Side-chain swaps in a nanobody against ribosomal protein S24e

A phenylalanine on a β-strand, with hydrophobic and basic residues nearby, marks the modelled nanobody site on the 30S ribosomal protein S24e of Caldiarchaeum subterraneum. All structures and outcomes here are computed predictions, and none has been confirmed by experiment.

Target sequence: MSIASAKMIENKLIGRREVKALVSFQKTLTRDEIRQLLAEHYKTNPSNVIIKKAVFVAGARTINVHAHIYASAEDVKKYEPEHILIRNKIIERVKK

Starting nanobody: QVQLQESGGGLVQAGGSLRLSCAVSGSISSIDLVDWYRQAPGKQRELVASLFEGGNTDYADSVKGRFTITRDNAKNTVYLQMNSLKPEDTAVYYCHAIVTLEEDEDGFYQYWGQGTQVTVSS

Predicted complex (target, then binder):
Amino acid sequence: MSIASAKMIENKLIGRREVKALVSFQKTLTRDEIRQLLAEHYKTNPSNVIIKKAVFVAGARTINVHAHIYASAEDVKKYEPEHILIRNKIIERVKK
Amino acid sequence: QVQLQESGGGLVQAGGSLRLSCAVSGSISSIDLVDWYRQAPGKQRELVASLFEGGNTDYADSVKGRFTITRDNAKNTVYLQMNSLKPEDTAVYYCHAIVTLEEDEDGFYQYWGQGTQVTVSS
């Protein structure tokens, strides 16, 4: 599993890095594995990386990934909606 | 929710043919990739054939020219036509698919079938 290409821009209004990456794989992979790969690539904590989109690229074993990278865990929780936080395992859905 | 159901396996004489089917059911927007894998006793599972969305295919060298993977879009079913079968083709064949779900078009999901036995006698 590797990053085949990546582009990043900074949203200066909130200090967020916005990433578009192509991730190549040989066998199954998870959203968490993609998060860890991006965190390693951008030298940050995986908890600061939020996967917004992960879609298969037609004709290849490649995932098109859109991610947000925050400076801190506080910013993640401040700017991301709850369903995204749950999907990225930053928080758990509370059930009785 | 999403299920893959293989069928079409069985016992066949060497030189014969079989067609495996993999039916994909559930609320999906697309089938992005379908693989057929096989696993012979005591061997590692190997990729046999792949069909990508858009029609591109890829085959293992050991089956090239003998196996053909196709899709019936109306039935969400992928087929593996296996011709000129050899005893070496004896294995459990597994369907594997990457899909896009209607409920989450921003993600990808993977599913495996339970496998179907193919036995080629000499």

Residues are numbered sequentially along each chain, without an antibody scheme. That phenylalanine is target F56, initially touched by binder D32 and L33 in CDR1, F52 in CDR2 and I98 in CDR3. Every swap is in the binder, and each variant is built on and compared with the running best.

(1) G54D adds an acid at a CDR2 position with no steady target contact. The variant is predicted to be detrimental and is dropped. The model cannot place it reliably, and the contacts do not explain the loss.

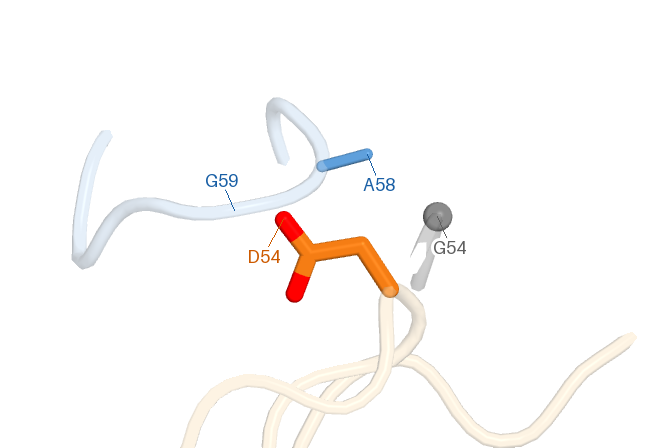
G54D near target A58 and G59, with the old side chain gray, the new one orange and target residues blue. Dashes in these pictures mark polar contacts in a single prediction; only those that persist from model to model count as bonds in the text.

(2) I98A shortens a CDR3 side chain that rests on target F25 and F56. Following the swap, the modelled complex shows impaired binding, so I98 stays. No dependable pose emerges, and the starting arrangement probably relies on this hydrophobic contact.

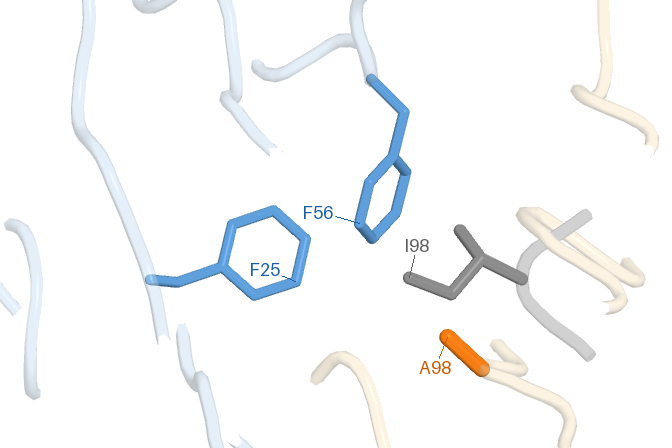
I98A beside target F25 and F56.

(3) Q110D replaces a CDR3 glutamine that touches target T28 and hydrogen-bonds to the backbone of target L29. The prediction: a worse binder, which is discarded. Its placement is uncertain, but the shorter aspartate may be unable to make that bond in this setting.

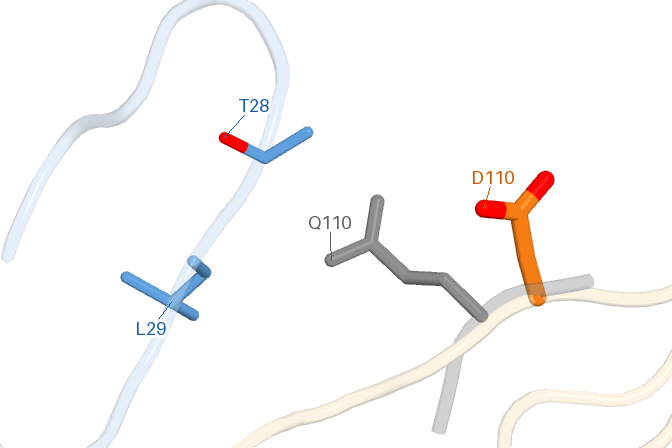
Q110D beside target T28 and L29.

(4) D32F/S50N/F108E/Q110L alters all three CDRs. Binder D32 touches target F56, S50 grazes target R61, Q110 bonds to target L29, and F108 sits among target L29, I34, A54 and I63. Predicted affinity is lower than for the running best, which stands. The model settles on no pose. A charge in the hydrophobic pocket is a plausible cause, though no swap is isolated.

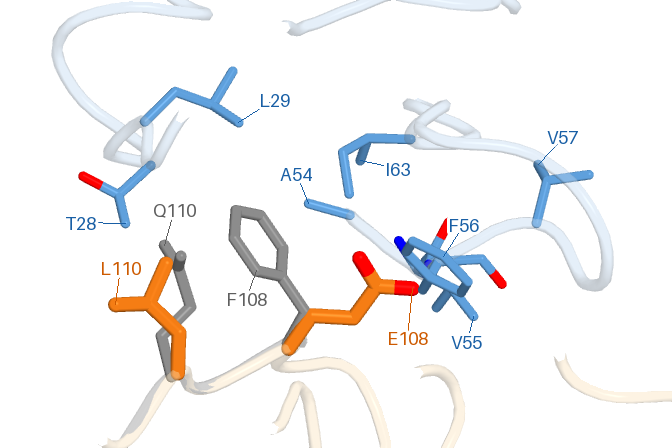
F108E/Q110L laid onto the earlier design's pose, with target T28, L29, A54, F56 and I63.

(5) D32Q/E103S/G107D/Y109D redistributes charge. Binder D32 touches target F56, G107 brushes target R31, A54 and V55, and binder E103 and Y109 have no steady partners. The model expects binding to rise, and this becomes the running best. Binder Q32 keeps its contact with target F56, and D107 forms salt bridges with target R31 and R87, while binder S103 and D109 remain free. Binder L33 gains target F25, and F108 loses its backbone bond to target A54. Pairing an acid with the two helical arginines likely helps, although the four swaps share the credit.

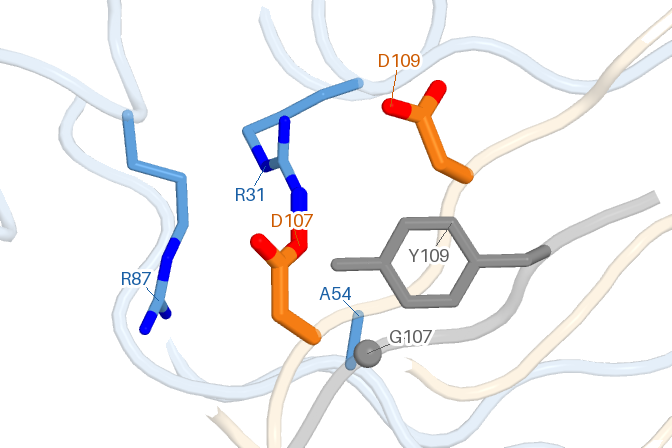
G107D/Y109D with target R31, A54 and R87.

(6) S50G/N56Y/D106L replaces a serine bonded to target R61, an asparagine grazing target G59, and an aspartate that lies against target K53 and pairs its backbone with target A54. The computed verdict is detrimental, and the variant is set aside. Its geometry is unresolved, so the missing serine hydroxyl is only one candidate cause.

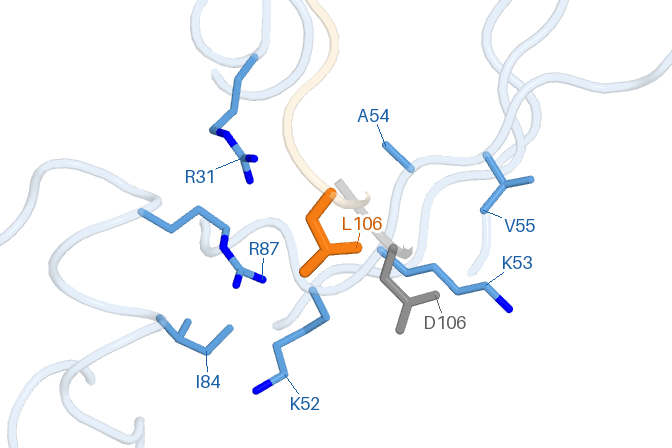
D106L with target R31, K53, A54 and R87.

(7) S50D/F52Y/D106Y/F108N changes the same serine and aspartate, along with binder F52, which covers target G59, A60 and R61, and binder F108 in the pocket. Following these swaps, predicted binding is severely impaired, and none is kept. No reliable complex is obtained. A small polar asparagine would plausibly fill the pocket poorly, but the other swaps may contribute.

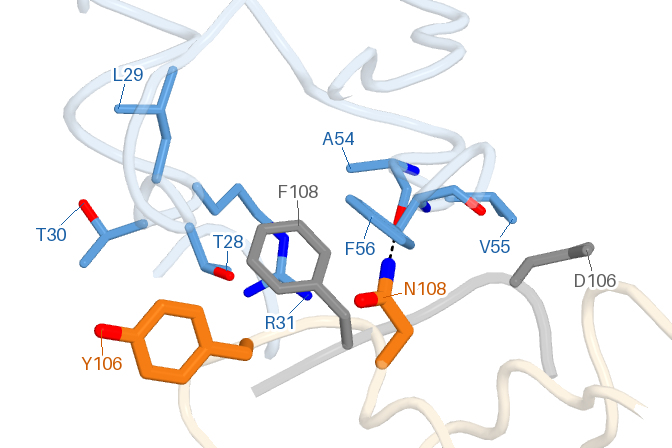
F108N/D106Y with target L29, R31, A54 and F56.

(8) Q110G removes the side chain that bonds to the backbone of target L29. The prediction: a worse binder, so Q110 remains. The variant cannot be positioned with confidence; the lost bond or a more flexible CDR3 could be responsible.

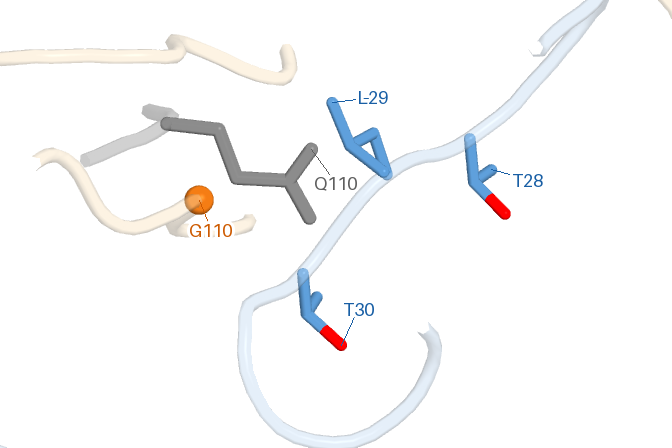
Q110G beside target T28, L29 and T30.

(9) G54D/N56S/Q110D replaces the contact-free glycine, the asparagine near target G59 and the glutamine bonded to target L29. Computed affinity is lower, and the running best is unchanged. No trustworthy pose results. The loss agrees with variants 1 and 3 and says little about N56S itself.

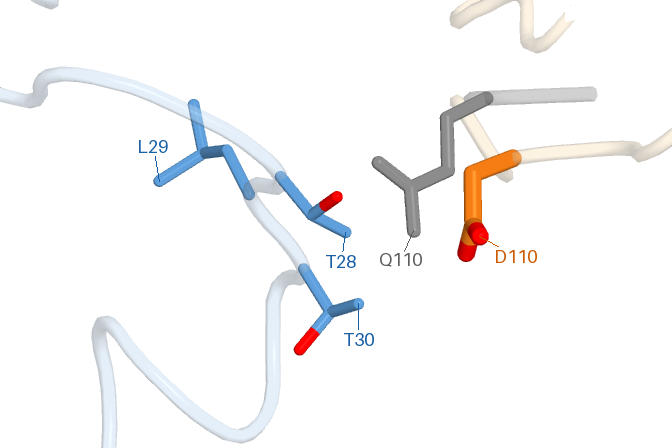
Q110D with target T28, L29 and T30.

(10) I98L/D106F/F108L changes the residues that meet target F25 and F56, target K53 and A54, and the hydrophobic pocket, respectively. The model expects binding to fall, and the swaps are dropped. The new contacts cannot be assigned, but side-chain shape may matter here as well as hydrophobicity.

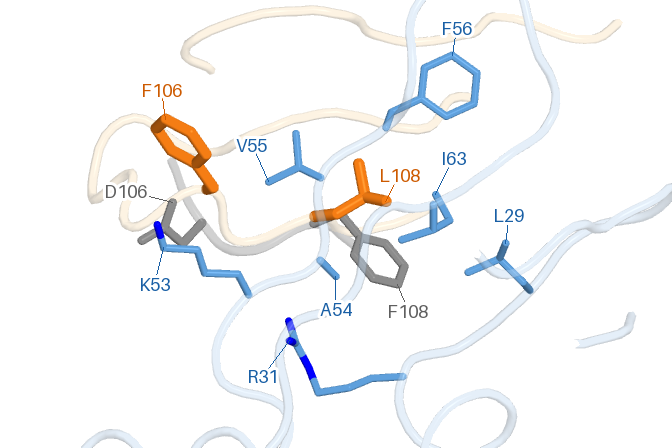
F108L/D106F with target L29, K53, A54, F56 and I63.

(11) E53V/I98A/Q110D replaces a CDR2 glutamate skimming target G59, the isoleucine on target F25 and F56, and the glutamine bonded to target L29. The variant is predicted to be beneficial and becomes the running best. The nanobody shifts: its D110 now touches target T30 and bonds to the backbone of target R31, its A98 only brushes target L29 and F56, and its V53 has no steady partner. Binder F52 reaches target F25, and binder D107 gains target K53 and a bond to the backbone of target A54. Binder D35 and S50 release target R61, and binder L33 leaves target F25. I98A and Q110D were each unfavorable alone in the starting design, so their value probably depends on the accompanying swaps and the new pose.

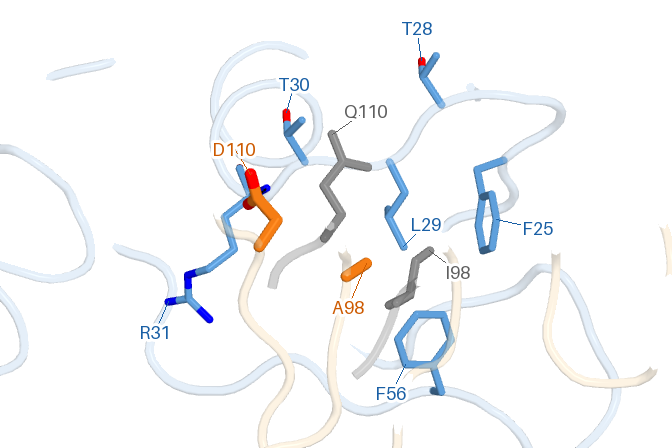
Q110D/I98A with target F25, L29, T30, R31 and F56.

(12) N56S shortens a CDR2 residue that now lightly touches target R61. Following the swap, the modelled complex shows improved binding, and S56 is carried forward. The serine hydrogen-bonds to target R61, probably because its compact side chain places an acceptor where the arginine lies in the shifted pose.

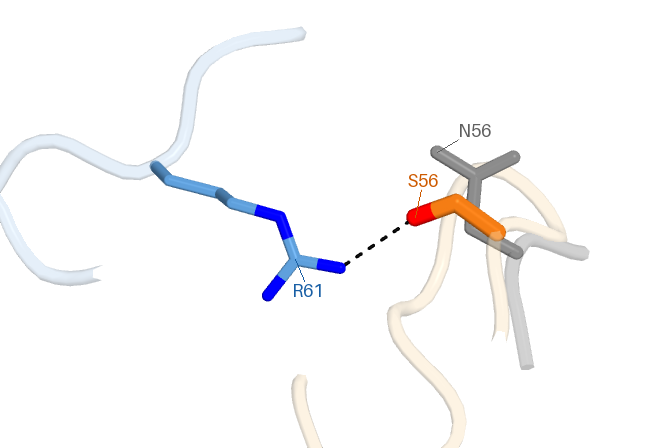
N56S beside target R61.

(13) F52V removes a CDR2 ring that spans target F25, F56, A60 and R61. The prediction: a worse binder, so F52 is retained. Valine reaches only target G59 and R61, and binder S56 loses its hydrogen bond. Binder L33 moves from target T28 to target F25 and F56, while binder L47 leaves that threonine and binder Y37 bonds to it. These adjustments apparently cannot replace the aromatic packing.

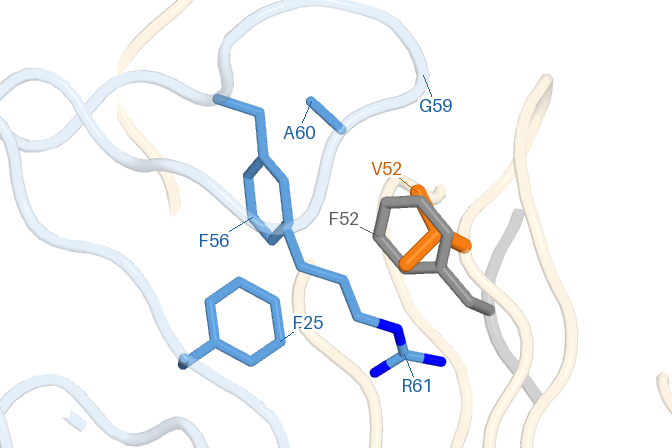
F52V with target F25, F56, G59, A60 and R61.

(14) D104E/D107Q/F108W lies wholly in CDR3. Binder D104 grazes target R87, D107 bridges target R31 and R87, and F108 fills the pocket while making backbone bonds to target R31, A54 and R87. Predicted affinity is far lower than for the running best, which stands. The model finds no convincing pose. Lost charge pairing and an oversized ring are both plausible causes and cannot be separated.

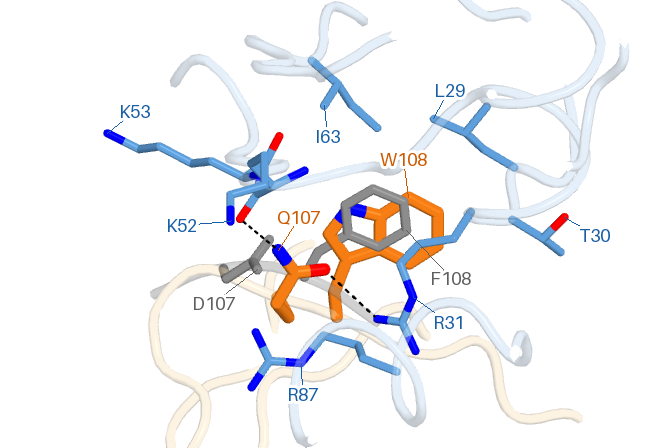
F108W/D107Q with target L29, R31, K53, I63 and R87.

(15) Q32L/S56N/D109Y replaces the glutamine on target F56, the serine bonded to target R61, and an aspartate that by now forms salt bridges with target R31 and R87. The model expects binding to fall sharply, and the variant is discarded. Binder L32 still touches target F56, but binder N56 has no steady contact, and packing against target K27 and T28 thins. Binder Y109 lies against both arginines and bonds to target R87, which suggests that neutral contact is a poor substitute for charge.

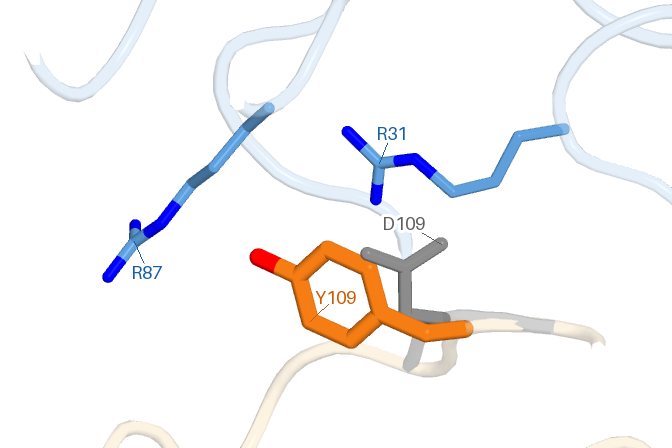
D109Y beside target R31 and R87.

(16) S56T/D107L/D109R/D110E changes the serine bonded to target R61, both aspartates paired with target R31 and R87, and the aspartate bonded to the backbone of target R31. The computed verdict is detrimental, and nothing is kept. Binder T56 merely brushes target G59, binder L107 meets the arginines without salt bridges, and binder R109 brings a positive charge close to them. Binder E110 touches target T30 but lacks the backbone bond. New contacts from binder Q32, L33 and V53 to target F56 seem insufficient to offset these polar losses.

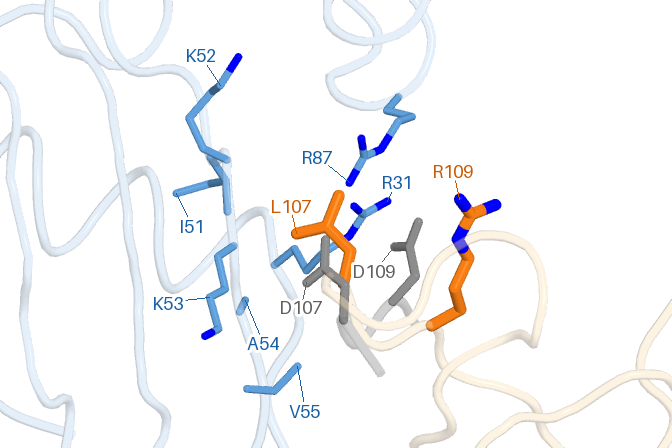
D107L/D109R with target R31, K53, A54 and R87.

(17) S56N/E105S/D109Y replaces the partner of target R61, a glutamate salt-bridged to target K53, and an aspartate paired with target R31 and R87. Following these swaps, predicted binding is greatly impaired, and the running best stays. Binder N56 and S105 make no steady contacts, Y109 again lies on target R31 and R87, and binder F108 loses its backbone bond to target R87. The large loss shared with variant 15 implicates S56N/D109Y without separating the two.

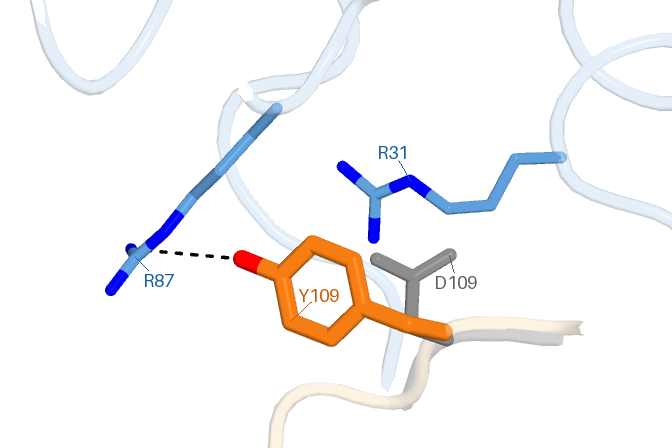
D109Y with target R31 and R87.

(18) G54D replaces the CDR2 glycine, which still lacks a steady target contact. The prediction: a better binder, and the swap is kept. Binder D54 only brushes target G59, and binder L33 leaves target T28, so the contacts do not account for the gain. The contrast with variant 1 shows that the predicted effect depends on the rest of the design.

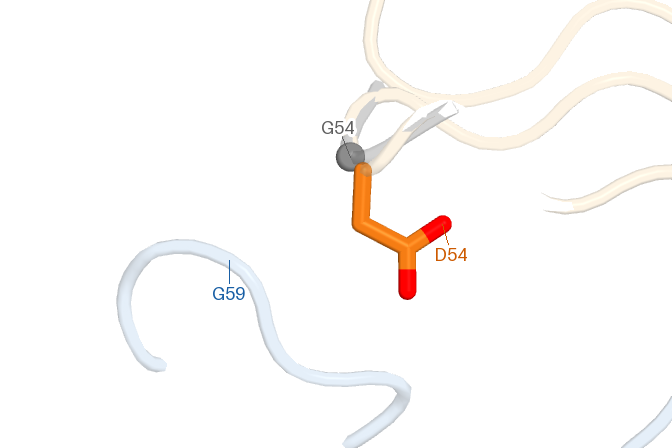
G54D near target G59.

Variant 18 is the overall best. It carries D32Q/E53V/G54D/N56S/I98A/E103S/G107D/Y109D/Q110D, has a confidently modelled interface, and is predicted to bind far better than the starting nanobody.

Final sequence: QVQLQESGGGLVQAGGSLRLSCAVSGSISSIQLVDWYRQAPGKQRELVASLFVDGSTDYADSVKGRFTITRDNAKNTVYLQMNSLKPEDTAVYYCHAAVTLESDEDDFDDYWGQGTQVTVSS

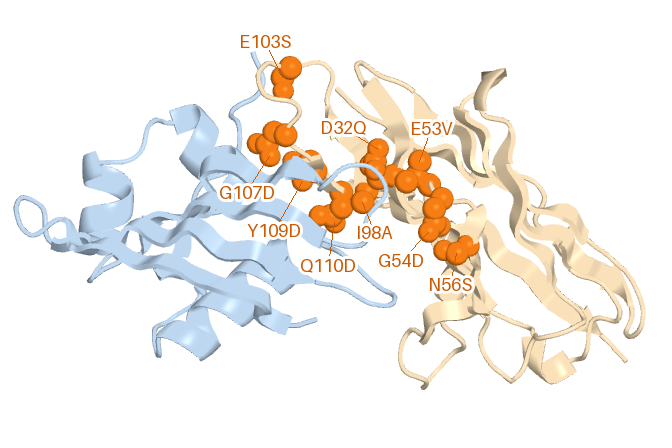
The whole final complex, with the target pale blue, the binder pale orange and side chains that differ from the start as orange spheres.

The predictions favor a CDR3 with a phenylalanine set among acids. Binder F108 packs against target L29, R31, I34, A54, F56 and I63. Binder D107 and D109 pair with target R31 and R87, binder E105 with target K53, and binder D110 with the backbone of target R31. In CDR2 they favor an aromatic ring at position 52, covering target F25, F56 and the G59–R61 loop, and a serine at position 56 to bond with target R61. Binder Y37, L47 and D58 complete the interface at target K27 and T28, though none was varied.

The predictions disfavor shrinking binder F52 to valine. They also disfavor every variant that replaces binder F108 or trades the acids at binder positions 107 and 109 for neutral or positive residues, although that evidence comes only from combined swaps. Aspartates at binder positions 54 and 110 and alanine at 98 are favored only in a suitable background, and each is predicted to weaken the starting design when introduced alone.